Substitutions in a minibinder against S-adenosylmethionine decarboxylase proenzyme

The binder covers a mixed surface on the S-adenosylmethionine decarboxylase proenzyme from unclassified Gemmatimonadota. A helix rich in glycine, alanine and leucine runs through the site, bordered by a loop containing prolines and by a charged region rich in arginine. The binder, a minibinder of 82 residues, meets this surface mainly through its second and third helices. All the complexes described here are computed models, and the outcomes are predictions drawn from them rather than measurements.

Target sequence: MPSVSLEQLSADLDGIPADRLNDVQGLTGLLLAAANAAGLNPASPPAVKVGPRGVGAVLLCHGGHVLLHAVPDAGVCFVDVAGVGGVHAQRGLDVVTRRLGARQIRIDNRRRGPHTQPTTTSEGA

Starting binder sequence: MSADLKELLEFLELAASAEPGGGPVDEEVKEILKIFIGYAVSEVEKGFDVEEAIEEIKSFIRKYPKEMKEAAKEFLEEYKKQ

Predicted complex (target, then binder):
């Protein structure tokens, strides 16, 4: 029987110009572009919050999500792309990386679910 | 207006004039696509690659042809009022 799983890619992007991370409208459209590249279909409009820690934005998709937390003063953006049953998460991340002009990227990719073997992050480092 | 922006707007006019078949328009998807079109126009205005923007819109047309037609139409109507 096929098992159920979630594919999840988490990334730390740095070296990003602050003006890209302060462009809130641009960040919400970027989530849509990333979801499209990943093969995810939006279930609702992007939700966004601007606060003292930066900009948080999330796009809920059918069976997945794309989200980011941008910290303009640090030039950093944390990105998460995930989908049940598998998605092209790296394609989504590549869109974000290119459009933000990130200089460096750290990726952590996981397959999760009740039928997957547990791993530790130090094992994948 | 830059030549790249003119190209994108002309492509949006074509999308707004398409005749997709099918049933009713999903209004929420249409509104989501209007957000994306606005983003694409803004990015091209800033000098980002118009060919990439057009390919992204074509991808949405393949997924949501009815909604993209209406989104493009509404975007252009609003854009021309500015």
């Amino acid at each position: 029987m096929p098992s159920v799983s979630l594919e999840q890619l988490s990334a730390d992007l740095d070296g990003i110009p602050a003006d890209r991370l302060n462009d809130v409208q641009g960040l919400t459209g970027l989530l849509l572009a990333a979801a499209n590249a990943a093969g995810l279909n939006p279930a609702s409009p992007p939700a966004v919050k601007v606060g003292p820690r930066g900009v948080g934005a999330v796009l809920l998709c059918h069976g997945g999500h794309v989200l980011l937390h941008a910290v303009p003063d640090a030039g950093v953006c944390f990105v998460d792309v995930a989908g049940v049953g598998g998605v092209h998460a790296q394609r989504g991340l590549d869109v974000v990386t290119r459009r933000l002009g990130a200089r460096q990227i750290r990726i952590d990719n996981r397959r999760r679910g009740p039928h997957t073997q547990p791993t530790t992050t130090s094992e994948g480092a | 207006m830059s030549a790249d922006l003119k190209e994108l707007l002309e492509f949006l006019e074509l999308a707004a004039s398409a005749e997709p078949g099918g049933g009713p328009v999903d209004e929420e998807v249409k509104e989501i696509l209007k957000i994306f079109i606005g983003y694409a126009v803004s990015e091209v205005e800033k000098g980002f690659d118009v060919e990439e923007a057009i390919e992204e819109i074509k991808s949405f047309i393949r997924k949501y042809p009815k909604e993209m037609k209406e989104a493009a139409k509404e975007f252009l109507e609003e854009y021309k009022k500015q």

Each step alters the baseline, meaning the best design so far, and its substitutions are carried forward only if the variant ranks better.

Step 1 changes binder isoleucine 35 to valine, at a position in helix 2 that rests against target Leu32. The variant ranks worse. Valine still reaches Leu32, but with one carbon fewer it probably covers the leucine less fully.

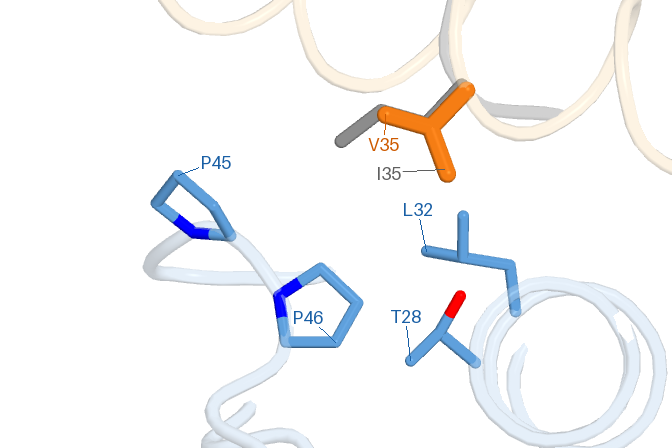
Isoleucine 35 to valine near target Leu32 and Pro45, with the old side chain gray, the new one orange and target residues blue. Each close-up shows one of several predicted models, with close polar atoms joined by dashes; the text goes by what most predictions agree on, which may be fewer bonds.

Step 2 changes glycine 38 to alanine, also in helix 2, where the glycine has no lasting contact with the target. This design ranks better and becomes the baseline. Alanine makes no lasting contact either, so the gain may come from within the binder: alanine favors a helix more than flexible glycine does.

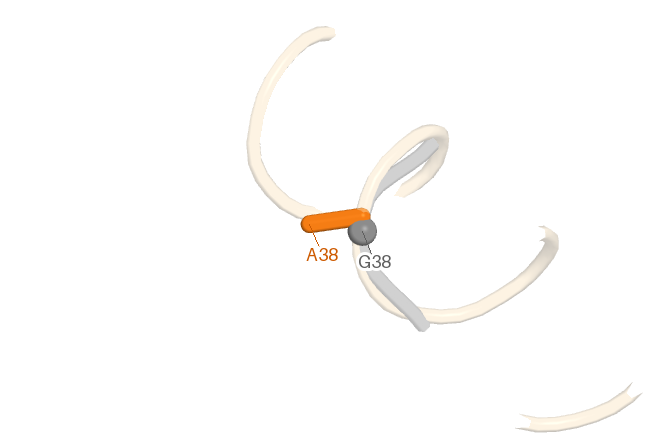
Glycine 38 to alanine, with no target residue near enough to draw.

In step 3 the substitution is tyrosine 64 to valine, replacing a loop residue that hydrogen bonds to target Asn41. It ranks worse. Valine is short and has no hydroxyl, and its loss of contact with the target is the likely cost.

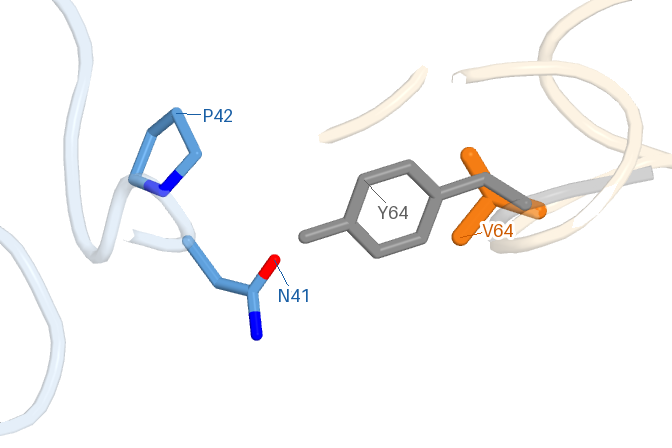
Tyrosine 64 to valine beside target Asn41 and Pro42.

Step 4 takes alanine 53 to phenylalanine in helix 3, where the alanine does not consistently reach the target. The result ranks far better, and Phe53 joins the baseline. Its ring lies against target Arg99. Arginine offers a hydrocarbon stem and a flat, positive tip, both good partners for an aromatic ring, which plausibly explains the gain.

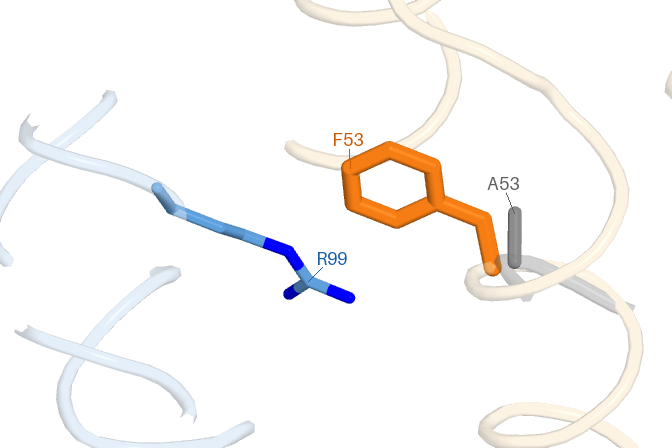
Alanine 53 to phenylalanine beside target Arg99.

Step 5 changes lysine 63 to arginine in helix 3. The lysine hydrogen bonds to target Asn36 and Asn41. The ranking is about the same, so lysine stays. Arginine bonds to the backbone of target Asn36 and Leu40, touches Gly39 and keeps the bond to Asn41. These added contacts may only repay the cost of shedding water and fixing a long side chain in place.

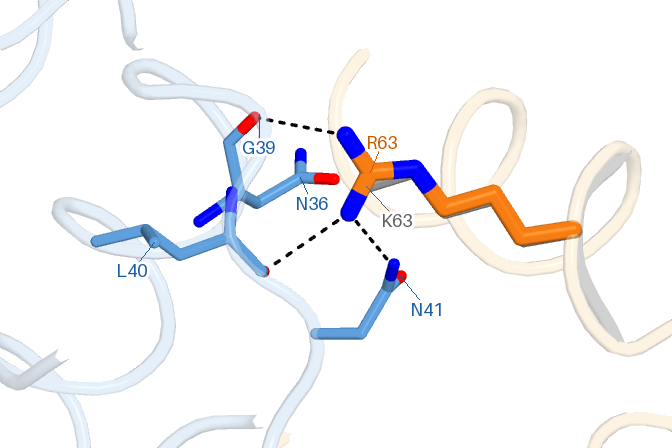
Lysine 63 to arginine among target Asn36, Gly39, Leu40 and Asn41.

Step 6 changes glutamate 43 to tryptophan. This helix 2 glutamate forms a salt bridge with target Arg20, while lying near the like charge of target Asp23. The variant ranks far worse. It cannot be placed reliably on the target, so its contacts are unknown; lost charge pairing and added bulk are both possible causes.

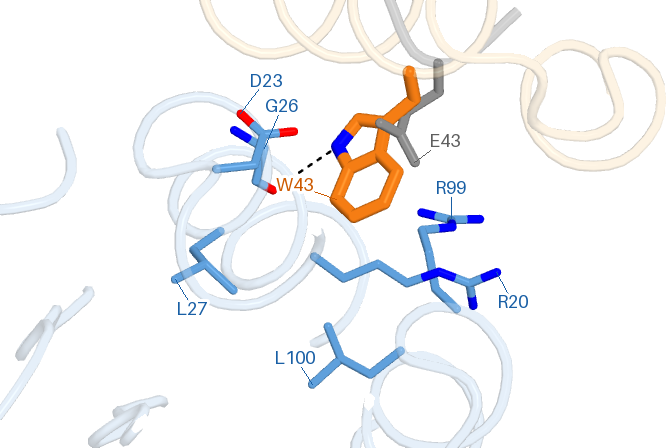
Glutamate 43 to tryptophan near target Arg20, Asp23 and Arg99.

Step 7 combines glutamate 43 to aspartate with tyrosine 64 to methionine. The glutamate pairs with target Arg20, and in this baseline the tyrosine only grazes target Asn41 and Pro42. Together they rank far worse, again without a dependable placement. Aspartate keeps the charge but may be too short to reach Arg20, although its effect cannot be separated from that of the methionine.

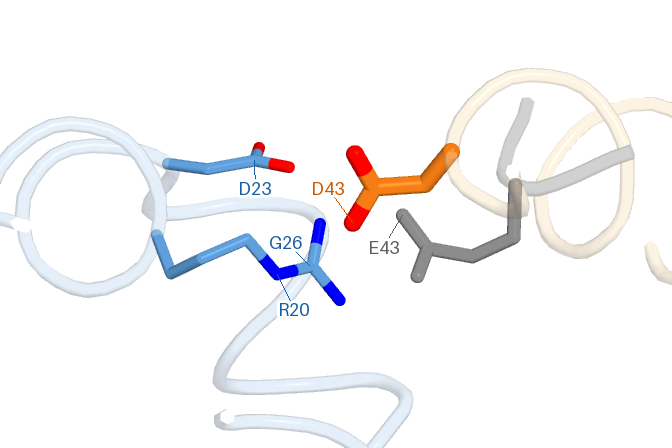
Glutamate 43 to aspartate, with the variant laid onto the earlier design's pose, near target Arg20, Asp23 and Gly26.

In step 8, phenylalanine 53 to isoleucine replaces the ring lying against target Arg99. The design ranks far worse. Isoleucine hardly reaches the arginine. Since alanine also fares poorly here, nonpolar character alone seems insufficient, and the ring's reach or flat face probably matters.

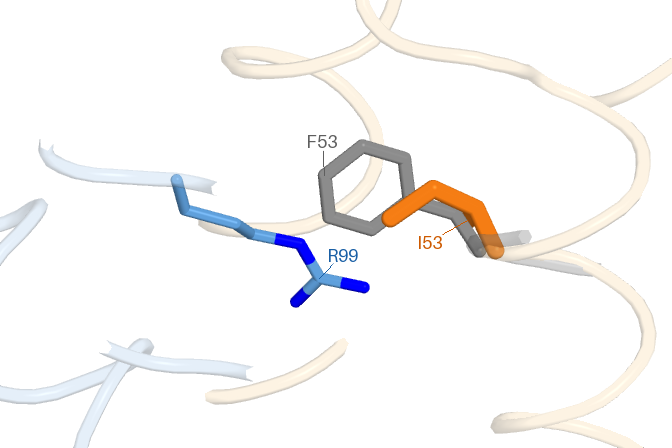
Phenylalanine 53 to isoleucine beside target Arg99.

Step 9 changes glutamate 52 to tyrosine in helix 3, where the glutamate forms salt bridges with target Arg98 and Arg99. This ranks far worse. Tyrosine leans on Arg99 but supplies no negative charge. Elsewhere, binder Glu56 trades its bridge to Arg99 for a hydrogen bond to target Asn36, and binder Lys46 and Phe48 no longer sit by target Arg20. Removing the acid appears to unsettle the wider charged region.

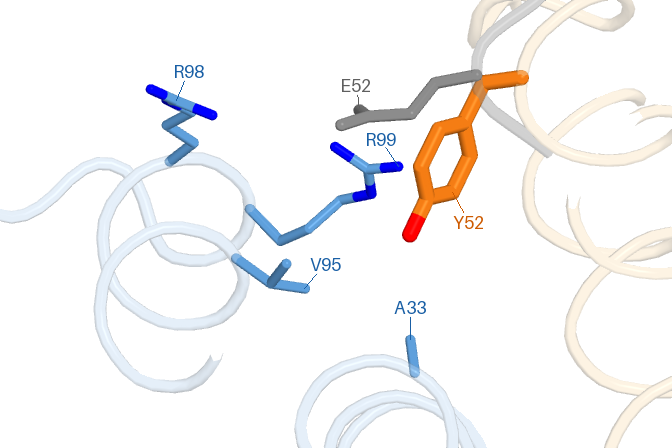
Glutamate 52 to tyrosine near target Val95, Arg98 and Arg99.

Step 10 changes serine 42 to glycine, at a helix 2 position without regular target contact. The ranking hardly moves, and serine is retained. Glycine also makes no regular contact, suggesting that the serine hydroxyl contributes little.

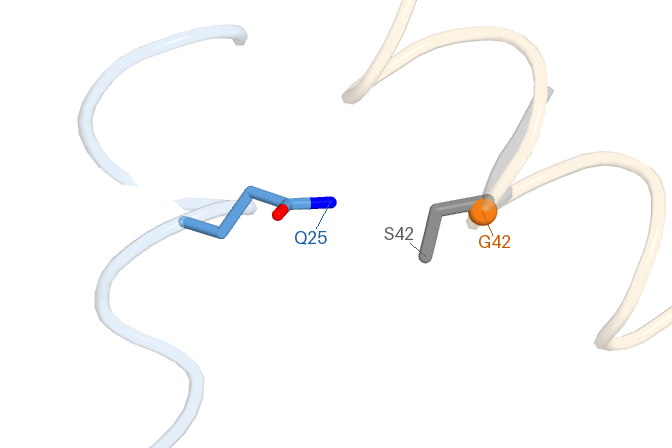
Serine 42 to glycine near target Gln25.

Step 11 takes isoleucine 32 to methionine. From helix 2, the binder's isoleucine nestles against target Leu32, Pro42, Ser44 and Pro45. The variant ranks about level with the baseline and is not kept. Methionine touches the same residues, so a flexible nonpolar chain apparently fills this space about as well.

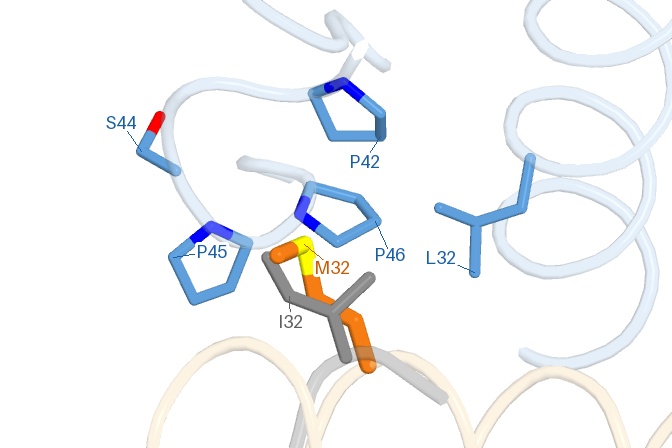
Isoleucine 32 to methionine among target Leu32, Pro42, Ser44, Pro45 and Pro46.

Step 12 pairs leucine 5 to alanine with isoleucine 32 to methionine. Leu5, in helix 1, has no sustained target contact, while Ile32 occupies the patch just described. The pair ranks about the same, and neither is adopted. Ala5 stays off the interface, and Met32 holds target Leu32, Pro42 and Pro45 while losing Ser44, a contact that may therefore be dispensable.

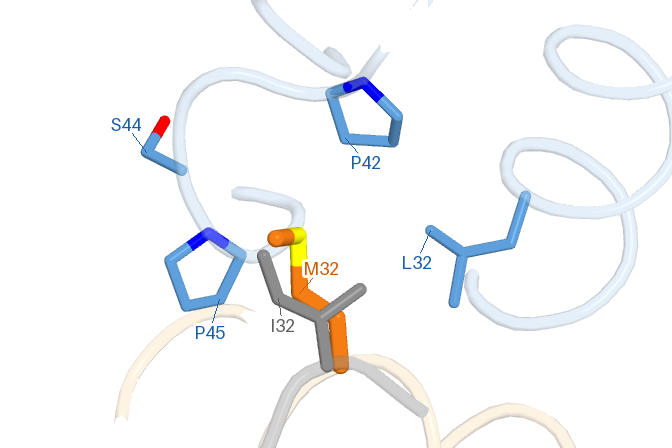
Isoleucine 32 to methionine beside target Leu32, Pro42, Ser44 and Pro45.

Step 13 combines isoleucine 32 to leucine, on that same patch, with glutamate 56 to aspartate, at a helix 3 position bridged to target Arg99. The combination ranks worse. The new leucine keeps the patch except for Ser44, aspartate keeps the salt bridge, and binder Glu52 gains packing against target Arg98. These contacts do not clearly explain the decline, and either substitution could be responsible.

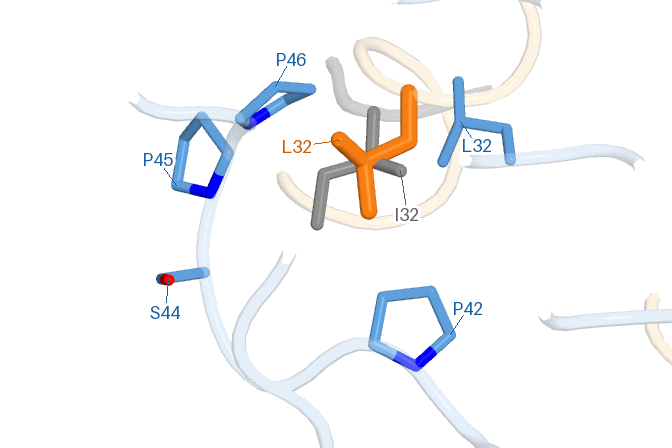
Isoleucine 32 to leucine among target Leu32, Pro42, Ser44 and Pro45.

In step 14, glutamate 52 to aspartate shortens the acid that pairs with target Arg98 and Arg99. The ranking is essentially unchanged, so glutamate remains. Aspartate bridges only to Arg98. Set beside the tyrosine of step 9, this suggests that keeping a negative charge here matters more than reaching Arg99 as well.

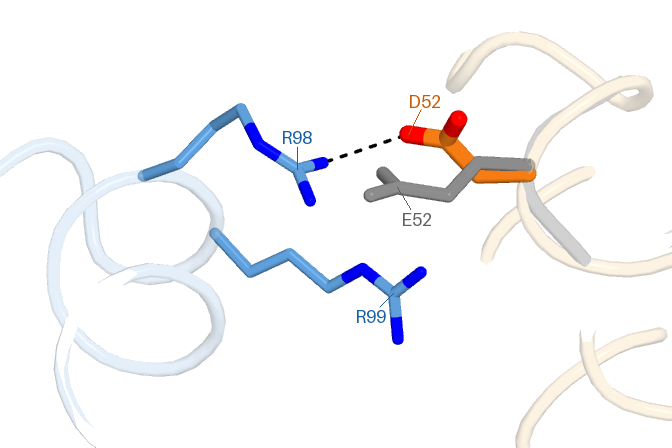
Glutamate 52 to aspartate beside target Arg98 and Arg99.

Step 15 changes phenylalanine 60 to glutamine, replacing a helix 3 ring that rests on target Asn36. The outcome is a far worse ranking. Glutamine finds no stable contact. Target Arg99 also changes partners, losing binder Glu52 and Phe53 and gaining Glu43 and Phe48. The ring probably helps seat helix 3, so its removal is felt some distance away.

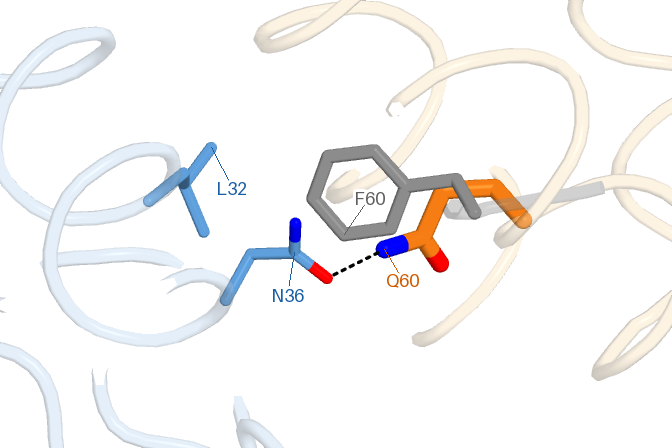
Phenylalanine 60 to glutamine near target Leu32 and Asn36.

Step 16 combines leucine 33 to glycine in helix 2 with lysine 81 to alanine in helix 4. Neither original residue has a persistent target contact. The variant ranks better, and both substitutions enter the baseline. The new residues also stay off the target, but binder Glu31 now lies against target Pro45. A small adjustment of helix 2 could be involved, though neither substitution can be credited alone.

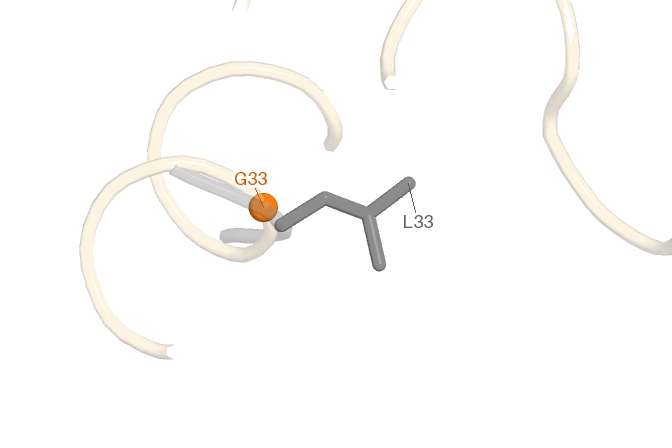
Leucine 33 to glycine, with no target residue close enough to show.

Step 17 changes phenylalanine 36 to tyrosine in helix 2, where the ring covers target Leu32 and Ala33. The two designs rank about equally, and phenylalanine stays. Tyrosine covers the same residues, while binder Glu52 gains packing against target Arg99. The shared ring seems to do the work, with the hydroxyl merely tolerated.

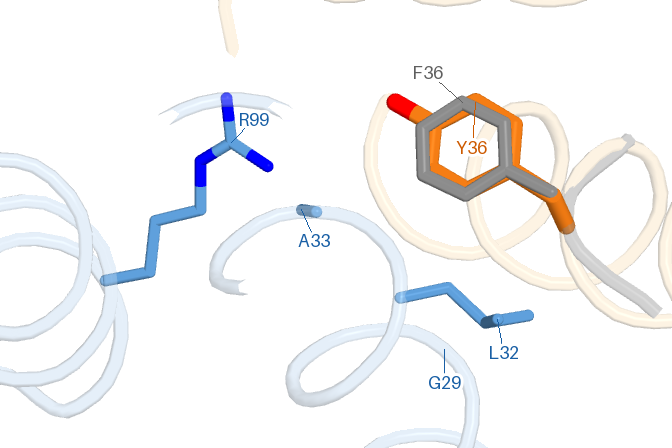
Phenylalanine 36 to tyrosine near target Gly29, Leu32, Ala33 and Arg99.

Step 18 joins isoleucine 32 to tryptophan with glutamate 43 to glutamine. The isoleucine sits between target Leu32 and the proline loop, and the glutamate pairs with target Arg20. This design ranks far worse. Tryptophan retains only target Leu32 and Pro42, and glutamine loses the salt bridge and just brushes Asp23. Binder Tyr39 also leaves target Leu30, and binder Lys46 and Phe48 part from Arg20. Excess bulk, lost charge or both may be at fault.

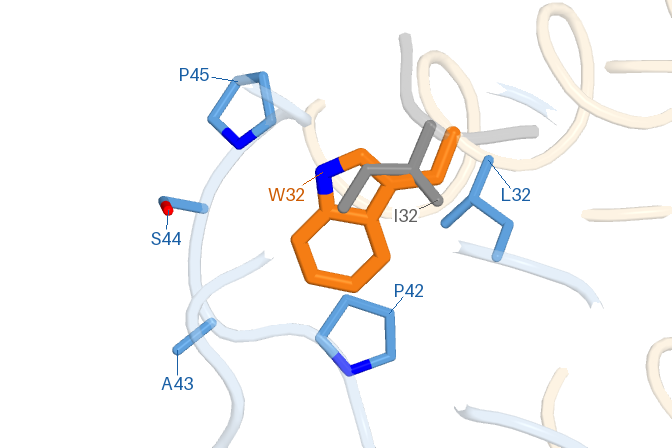
Isoleucine 32 to tryptophan among target Leu32, Pro42, Ser44 and Pro45.

Step 19 changes phenylalanine 48 to glutamate, at a loop position that leans on target Arg20. It ranks about the same and is not carried forward. Glutamate forms a salt bridge with Arg20, apparently a fair exchange for the ring's packing.

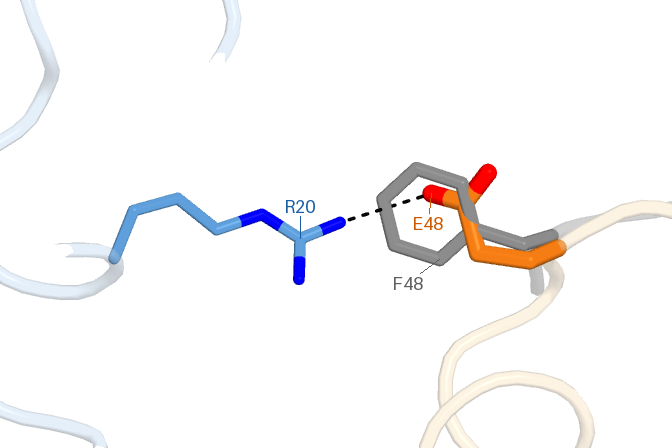
Phenylalanine 48 to glutamate beside target Arg20.

The best design overall is the baseline from step 16, carrying leucine 33 to glycine, glycine 38 to alanine, alanine 53 to phenylalanine and lysine 81 to alanine. It ranks far better than the start, and its interface is predicted with confidence.

Final binder sequence: MSADLKELLEFLELAASAEPGGGPVDEEVKEIGKIFIAYAVSEVEKGFDVEEFIEEIKSFIRKYPKEMKEAAKEFLEEYKAQ

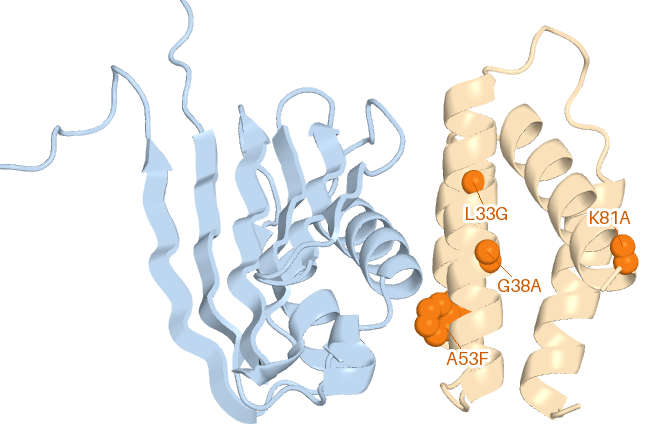
The whole final complex, with the target pale blue, the binder pale orange and side chains that differ from the start as orange spheres.

The predictions favor a binder that meets this target's arginines with both acids and aromatic rings. Phenylalanine at binder position 53, against target Arg99, gives the clearest gain. Position 52 does well with either acid facing target Arg98, and position 48 accepts phenylalanine or glutamate beside target Arg20. Glutamate is favored at position 43: every variant replacing it ranks far worse, although only tryptophan is tested alone.

Along the target's central helix and proline loop, the predictions favor well-fitted, largely nonpolar side chains: isoleucine or methionine at binder position 32, isoleucine over valine at 35, phenylalanine or tyrosine at 36, and phenylalanine at 60. Near target Asn41, they favor hydrogen bond donors, with lysine or arginine at 63 and tyrosine over valine at 64. Positions off the interface also count, as Ala38 and the pairing of Gly33 with Ala81 show. The changes most strongly disfavored are putting a bulky neutral ring in place of the acid at 43 or 52, and giving up the ring at 53 or 60.